Designing a minibinder against a probable chorismate pyruvate-lyase

The target is a probable chorismate pyruvate-lyase from Pseudomonadota. The site on it is a patch of isoleucines, mostly on helices and loops, bordered by charged and polar side chains.

Target sequence: MFDPNKFNWRIFNPDEGVPEHVCQWLLDSQSLTAKLRDKYIDFKVNVLSQQKDKPFDCELKSLGSVSHKTIFVREVELIGSNAPVVFARSVIPHTDDTNIILKIGSRPLGEILFNDPNIKRGQLEVGEFNNIWARRSTFSIGITNLLVTEIFLETLYA

Starting binder, 66 residues: MSEEERILRIIEEIIREAEREGNEKALHFFRLLYRVFKAGDIEPEDALEFIQTYRVEEARRRAARQ

A model of the two together, with the target as the first chain:
């Protein structure tokens, strides 16, 4: 079960102990989905769920003032070589700004957000728990912030 | 003209209108809708609902300015 409280989150700094094999996946010169499609001919997305849910308190802190909004949580697996290689979790306050993204199908949300020049990305955070690395950042759509967290699974490095 | 082509043309018209009027919220919203609909990530019914909602809101806004 995903639990962001287990990760030691900090602002990403390439000089601070992130293994080289992880660093390549943290850098945003190209979308994560594009990198995965380049690596895996059989790349696909498995949507695990998208539903109303209560996020973790640390996720709510990242989002700021959302106490009066319905919140959707979207969880997907990114699949390469017939195994999950990334777990992605999006915490999405339901507003006029975010209505569109709640209607998307199997496409990874990060890819859509990365390719829109009018969507502002917050500071990238990196986290680690038992040598499992993750990144997260907020994205601003209009006046609404949403949070995307991506866990890099050990199968990604094989 | 297919339904998909018609929907894309409607969205493009809304984008041009939003540009002329300086309506940044609508501009960014419909540019995003265009991309996700063209990619096949949103059904025509959902795209039409967003268009309809916008047209109703614009009609209300015009009435309120009188």
């Amino acid at each position: 079960m995903f639990d962001p409280n287990k990760f030691n989150w900090r602002i990403f700094n390439p000089d601070e102990g992130v293994p080289e094999h992880v660093c390549q996946w943290l850098l945003d010169s190209q979308s994560l989905t594009a990198k995965l499609r380049d690596k895996y001919i059989d790349f696909k997305v498995n949507v695990l769920s998208q539903q109303k849910d209560k996020p973790f308190d640390c996720e709510l802190k990242s989002l700021g003032s959302v106490s009066h909004k319905t919140i959707f949580v979207r969880e997907v697996e990114l699949i390469g070589s017939n195994a999950p290689v990334v777990f992605a979790r999006s915490v999405i306050p339901h507003t006029d700004d975010t209505n569109i993204i709640l209607k998307i199908g199997s496409r990874p949300l990060g890819e859509i957000l990365f390719n829109d020049p009018n969507i502002k990305r917050g500071q990238l955070e990196v986290g680690e728990f038992n040598n499992i690395w993750a990144r997260r950042s907020t994205f601003s759509i209009g006046i609404t912030n949403l949070l995307v967290t991506e866990i890099f699974l050990e199968t990604l490095y094989a | 003209m297919s339904e998909e082509e018609r929907i894309l043309r409607i969205i493009e018209e809304i984008i041009r209108e939003a540009e002329r009027e300086g309506n940044e919220k609508a501009l960014h919203f419909f540019r995003l809708l265009y991309r996700v609909f063209k990619a096949g990530d949103i059904e025509p019914e959902d795209a039409l609902e967003f268009i309809q909602t916008y047209r109703v809101e614009e009609a209300r806004r015009r009435a309120a300015r009188q």

The binder meets the site with its second and third helices and the loop between them. Every replacement is in the binder, and every residue numbered 96 or higher is the target's. Each design is compared with the parent sequence, the best one so far, and its replacements carry forward only where stated. All structures and outcomes here are computed from predicted interfaces rather than measured.

What happens on changing histidine 28 to serine, where the second helix rests against the target's Asn118?

Result: Predicted binding is essentially unchanged. Serine makes no lasting contact, so the touch on Asn118 seems dispensable.

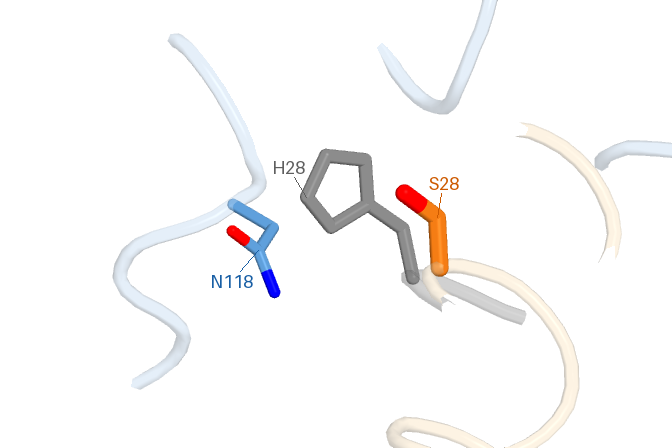
Histidine 28 to serine near Asn118, with the old side chain gray, the new one orange and target residues blue. In every panel, a dashed line is a polar contact in that particular model; the text follows the consensus of the predictions, so the two can differ.

What about phenylalanine 29 to methionine, aspartate 41 to proline, aspartate 46 to asparagine and phenylalanine 50 to valine? Both phenylalanines touch the target's Ile100, Asp41 forms a salt bridge with Arg107, and Asp46 grazes Lys103.

Result: The design underperforms in silico and has no reliable placement. Losing two rings and a salt bridge may contribute, but the effects cannot be separated.

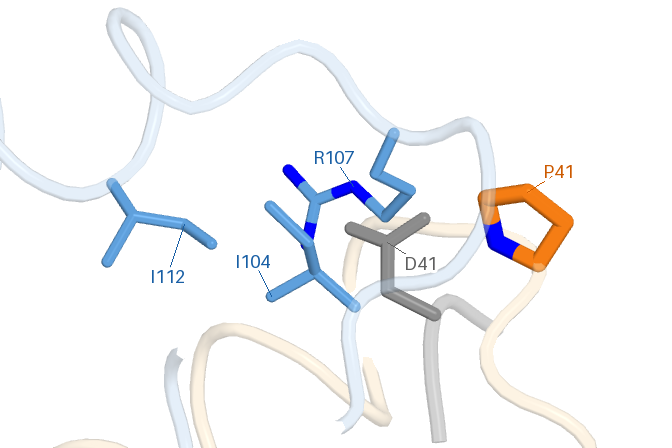
Aspartate 41 to proline beside the target's Ile104, Arg107 and Ile112.

How does the binder fare with lysine 25 to isoleucine, isoleucine 42 to proline, aspartate 46 to asparagine and phenylalanine 50 to isoleucine? Ile42 and Phe50 lie against the target's Ile100 and Lys103, while the others only brush the surface.

Result: Predicted binding is reduced, and the docking is uncertain. Proline may distort the loop, and isoleucine may cover less than the ring.

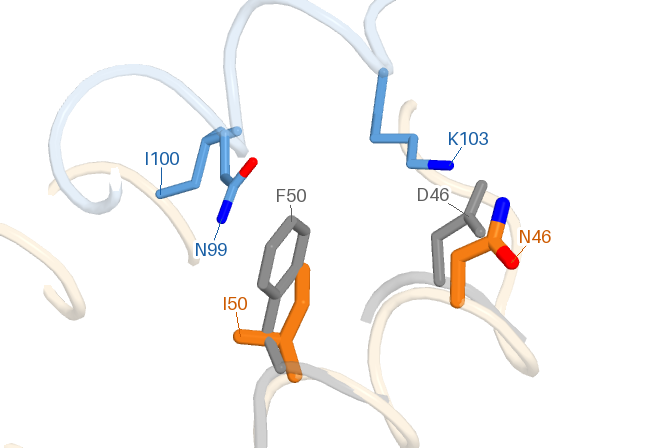
Phenylalanine 50 to isoleucine and aspartate 46 to asparagine, overlaid on the parent's pose near Asn99, Ile100 and Lys103.

What does phenylalanine 50 to arginine do alone? This third-helix ring sits against the target's Asn99, Ile100 and Lys103.

Result: The modelled interaction gets weaker, with no dependable pose. A positive charge probably suits neither the nonpolar Ile100 nor the positive Lys103.

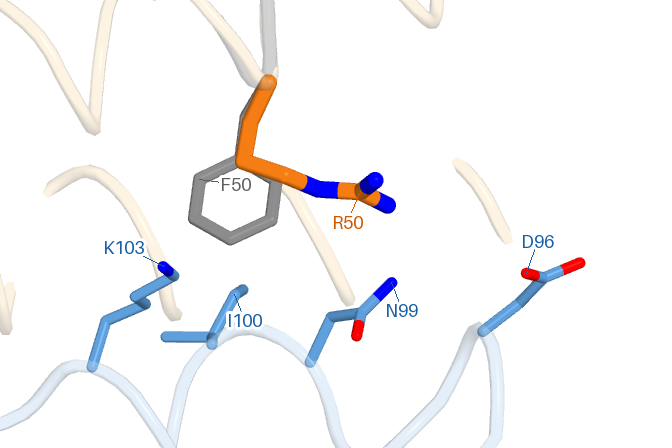
Phenylalanine 50 to arginine, overlaid on the parent's pose near Asp96, Asn99, Ile100 and Lys103.

What follows from aspartate 41 to tyrosine? This loop aspartate touches the target's Ile104, pairs with Arg107 and shares a backbone hydrogen bond with Gly105.

Result: Predicted binding is greatly improved, and Tyr41 joins the parent sequence. It lies against Arg107, Pro108, Glu111 and Ile112 and hydrogen-bonds to Glu111, while the binder's Leu33 and Val36 now reach Ile100. The ring's broad coverage apparently outweighs the lost salt bridge.

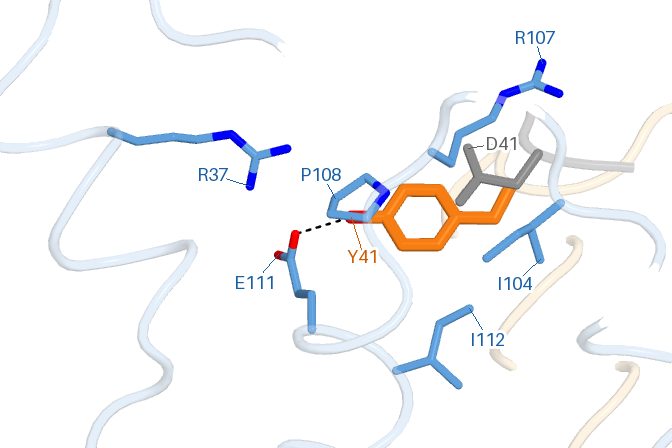
Aspartate 41 to tyrosine among the target's Arg107, Pro108, Glu111 and Ile112.

What of serine 2 to threonine, histidine 28 to alanine, leucine 32 to methionine and aspartate 46 to proline? Only Leu32 makes firm contact, with the target's Ile100.

Result: This is a poorer predicted binder. Met32 also reaches Ile141, but Arg35 loses the target's Pro117 and Tyr41 loses Pro108. Proline in the third helix could be shifting the fit.

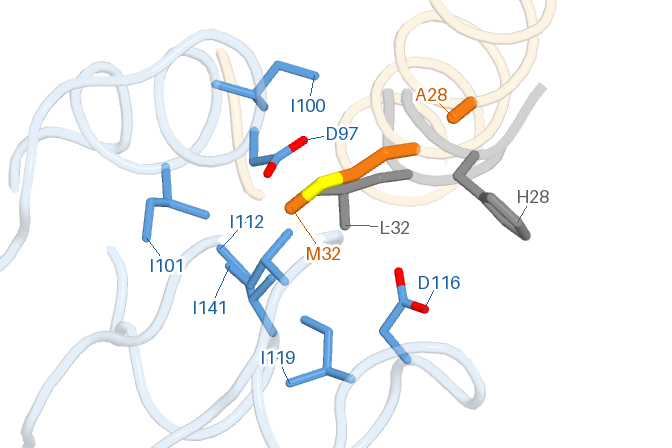
Leucine 32 to methionine and histidine 28 to alanine near the target's Ile100, Asp116 and Ile141.

How do phenylalanine 29 to tyrosine, leucine 33 to serine, arginine 35 to isoleucine and glycine 40 to serine act together? The first two touch the target's Ile100, Arg35 pairs with Asp116, and Gly40 skims Arg107.

Result: Predicted binding is sharply reduced, and no clear placement emerges. Added polarity beside Ile100 and the missing salt bridge are both plausible causes.

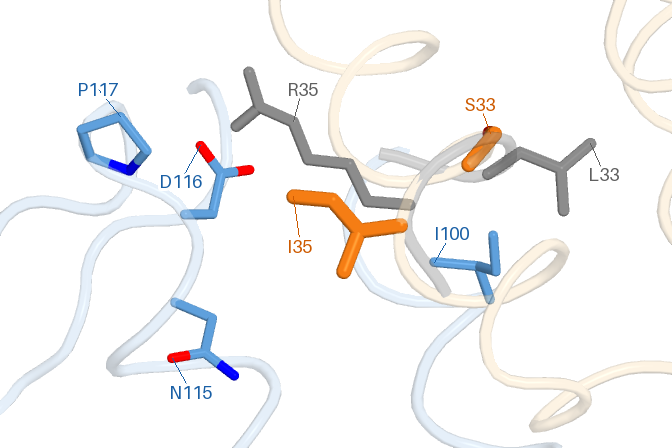
Arginine 35 to isoleucine and leucine 33 to serine near the target's Ile100, Asp116 and Pro117.

What is the effect of glutamate 43 to arginine, at a loop position that forms a salt bridge with the target's Arg107?

Result: The design underperforms in silico. Arg43 finds no steady partner, although Gly40 gains a backbone hydrogen bond to Arg107. Exchanging an attracting charge for a repelling one probably explains the loss.

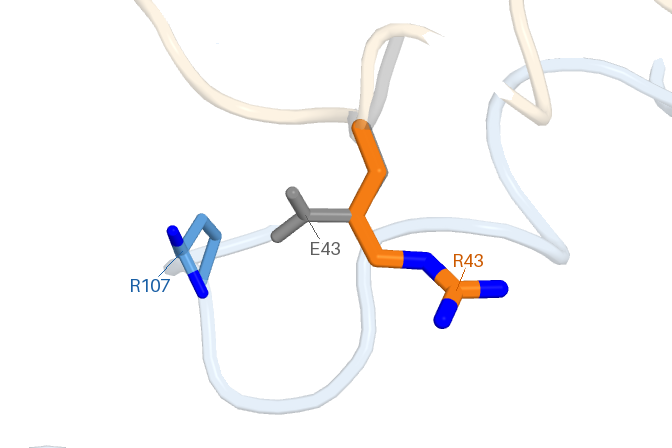
Glutamate 43 to arginine beside the target's Arg107.

And valine 36 to tyrosine, where the second helix meets the target's Ile100 and Ile112?

Result: The modelled interaction gets much weaker, and the binder cannot be placed with confidence. The space between these isoleucines is probably too tight for tyrosine.

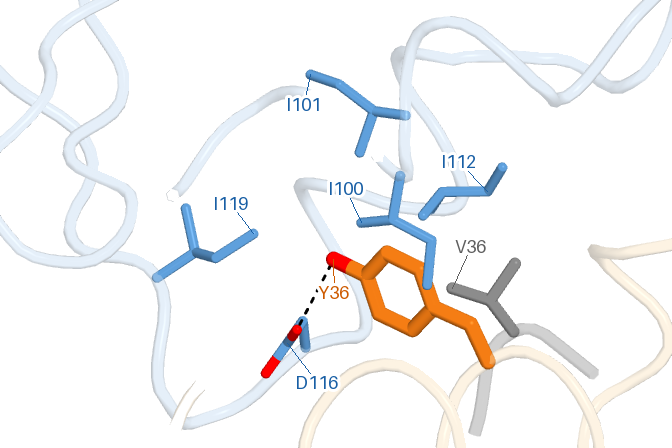
Valine 36 to tyrosine near the target's Ile100, Ile101 and Ile112.

What comes of glutamate 4 to lysine, isoleucine 10 to threonine, aspartate 46 to proline and tyrosine 54 to histidine? Among these first- and third-helix residues, only Asp46 even brushes the target, at Lys103.

Result: Predicted binding is reduced. None of the new residues holds a contact, and Ile42 loses the target's Ile104. The contacts explain little, so the cost may lie in the binder's own fold.

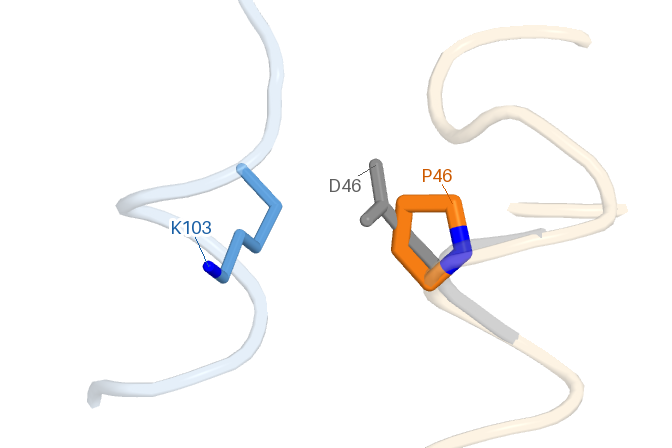
Aspartate 46 to proline near the target's Lys103.

What about phenylalanine 29 to tyrosine, arginine 35 to lysine, tyrosine 41 to glutamate and isoleucine 42 to asparagine? Their target partners include Ile100, Asp116, Glu111 and Ile104, respectively.

Result: This is a far poorer predicted binder, with no trustworthy pose. The more polar loop probably sacrifices packing, and Glu41 may repel Glu111.

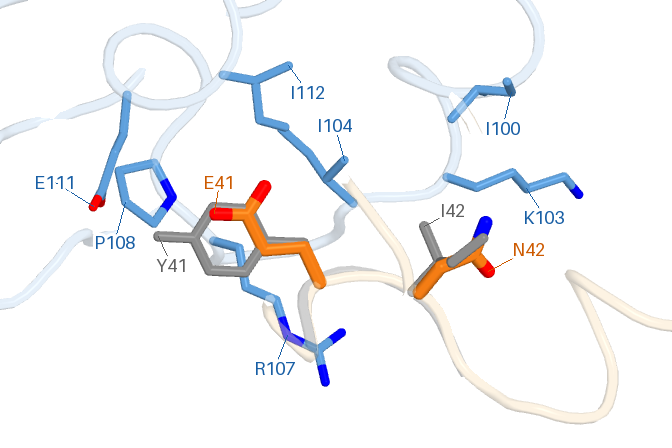
Tyrosine 41 to glutamate and isoleucine 42 to asparagine, overlaid on the parent's pose near Ile104, Arg107 and Glu111.

How does the interface respond to leucine 32 to phenylalanine? This second-helix leucine touches only the target's Ile100.

Result: The design outperforms the parent sequence in silico, and Phe32 is kept. Its ring reaches Ile100, Ile101, Ile112, Asp116, Ile119 and Ile141, apparently filling a mostly nonpolar hollow. Gly40 and Tyr41 also gain backbone hydrogen bonds to Arg107.

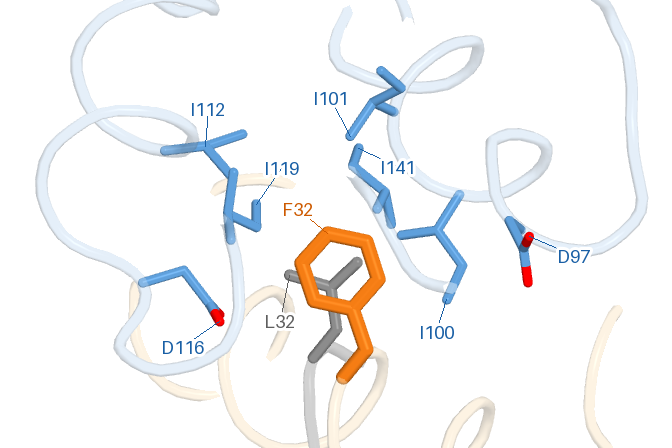
Leucine 32 to phenylalanine among the target's Ile100, Ile101, Ile112, Ile119 and Ile141.

With Phe32 present, what does tyrosine 41 to aspartate do? The tyrosine now touches the target's Arg107, Glu111 and Ile112.

Result: Predicted binding is greatly reduced. Aspartate restores its bonds to Gly105 and Arg107 but leaves Glu111 and Ile112, and Phe32 loses Ile141. This again suggests that coverage matters more here than charge pairing.

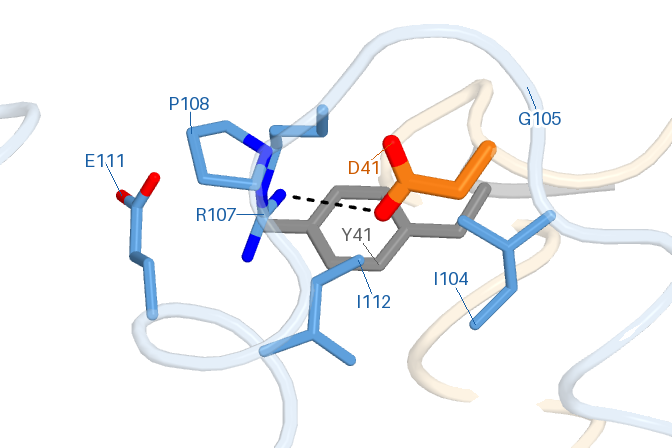
Tyrosine 41 to aspartate near the target's Gly105, Arg107, Glu111 and Ile112.

What follows from glutamate 4 to lysine, glutamate 19 to arginine, alanine 39 to glycine and isoleucine 42 to leucine? Only Ile42, in the loop, steadily touches the target, at Lys103 and Ile104.

Result: The modelled interaction gets stronger, and all four replacements carry forward. Leu42 keeps the same partners, Arg35 settles against Asp116 and Glu43 against Arg107, though Tyr41 loses its backbone hydrogen bond. The loop may sit more favorably, but no single replacement can be credited.

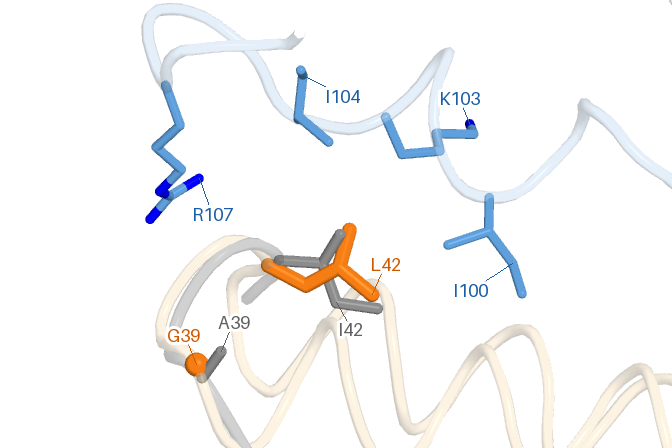
Isoleucine 42 to leucine and alanine 39 to glycine near the target's Lys103, Ile104 and Arg107.

What happens with phenylalanine 50 to histidine, exchanging one ring for another against the target's Asn99, Ile100 and Lys103?

Result: The design underperforms by a wide margin in silico. Histidine keeps Asn99 and Ile100 but loses Lys103, which pairs with the binder's Glu49. A smaller, more polar ring seems a poor match for this surface.

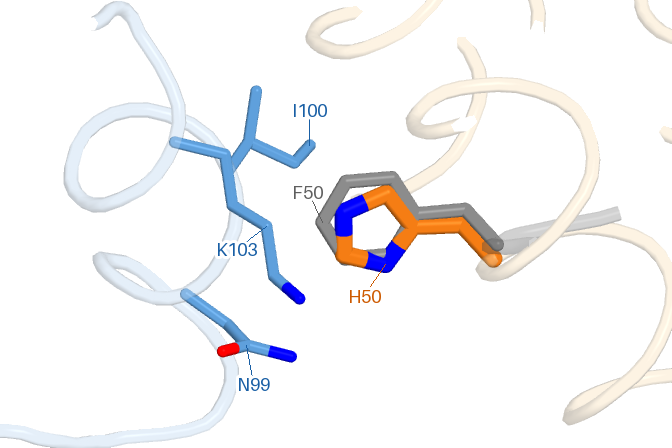
Phenylalanine 50 to histidine beside the target's Asn99, Ile100 and Lys103.

And leucine 33 to phenylalanine, another second-helix contact with the target's Ile100?

Result: Predicted binding is reduced. The ring finds no additional partner, and packing against Asp96, Pro108 and Asp116 is lost elsewhere. Its bulk may nudge the binder out of position.

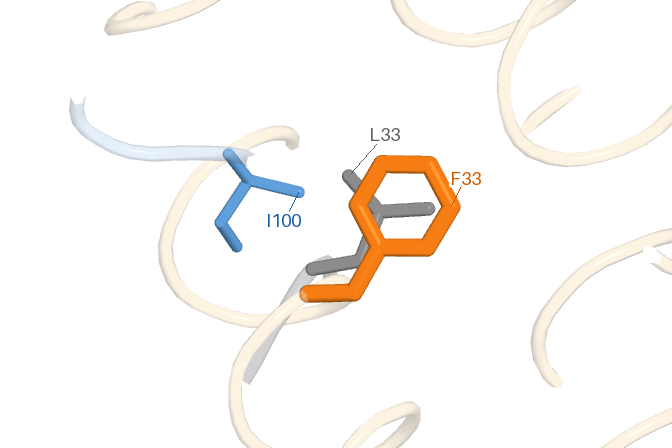
Leucine 33 to phenylalanine beside the target's Ile100.

What comes of phenylalanine 32 to leucine, valine 36 to arginine, tyrosine 41 to alanine and leucine 42 to valine? Together these residues cover the target's isoleucine patch.

Result: The modelled interaction gets far weaker, leaving the pose unresolved. Shrinking three side chains and putting a charge among isoleucines probably dismantles the nonpolar core.

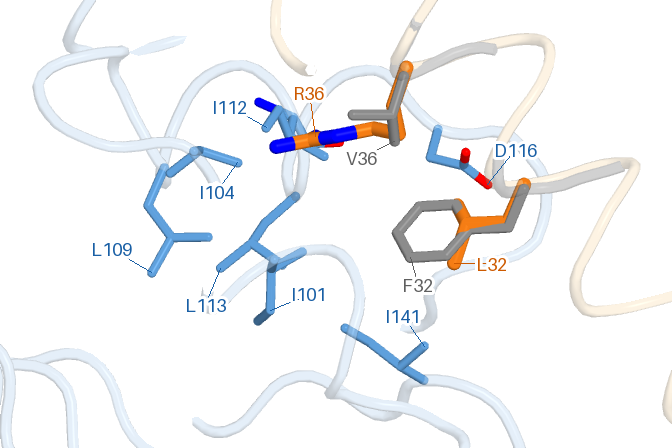
Phenylalanine 32 to leucine and valine 36 to arginine, overlaid on the parent's pose near Ile101, Ile112 and Ile141.

The best design overall, a far better predicted binder than the start, carries Lys4, Arg19, Phe32, Gly39, Tyr41 and Leu42, and its interface is confidently modelled.

Final sequence: MSEKERILRIIEEIIREARREGNEKALHFFRFLYRVFKGGYLEPEDALEFIQTYRVEEARRRAARQ

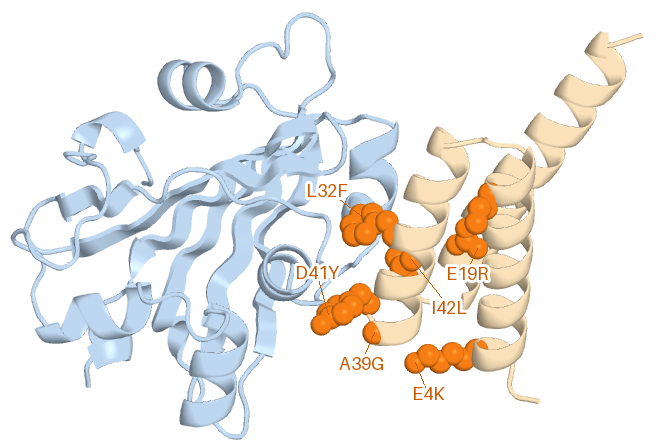
The final complex, with the target pale blue, the binder pale orange and side chains that differ from the start as orange spheres.

The predictions favor a binder that covers the target's isoleucines with nonpolar side chains of fitting size. They prefer phenylalanine at binder position 32 for the hollow, tyrosine at 41 across Arg107, Pro108, Glu111 and Ile112, and phenylalanine at 50 against Ile100 and Lys103. The binder's Phe29, Leu33, Val36 and Leu42 complete this surface. Around it, Lys25, Arg35 and Glu43 pair with the target's Asp96, Asp116 and Arg107, though only Glu43 is tested alone.

The predictions disfavor aromatic bulk at 33 and 36, histidine or arginine at 50, aspartate at 41 and a positive charge at 43. Designs with proline at 41, 42 or 46 also underperform in silico, though always alongside other replacements.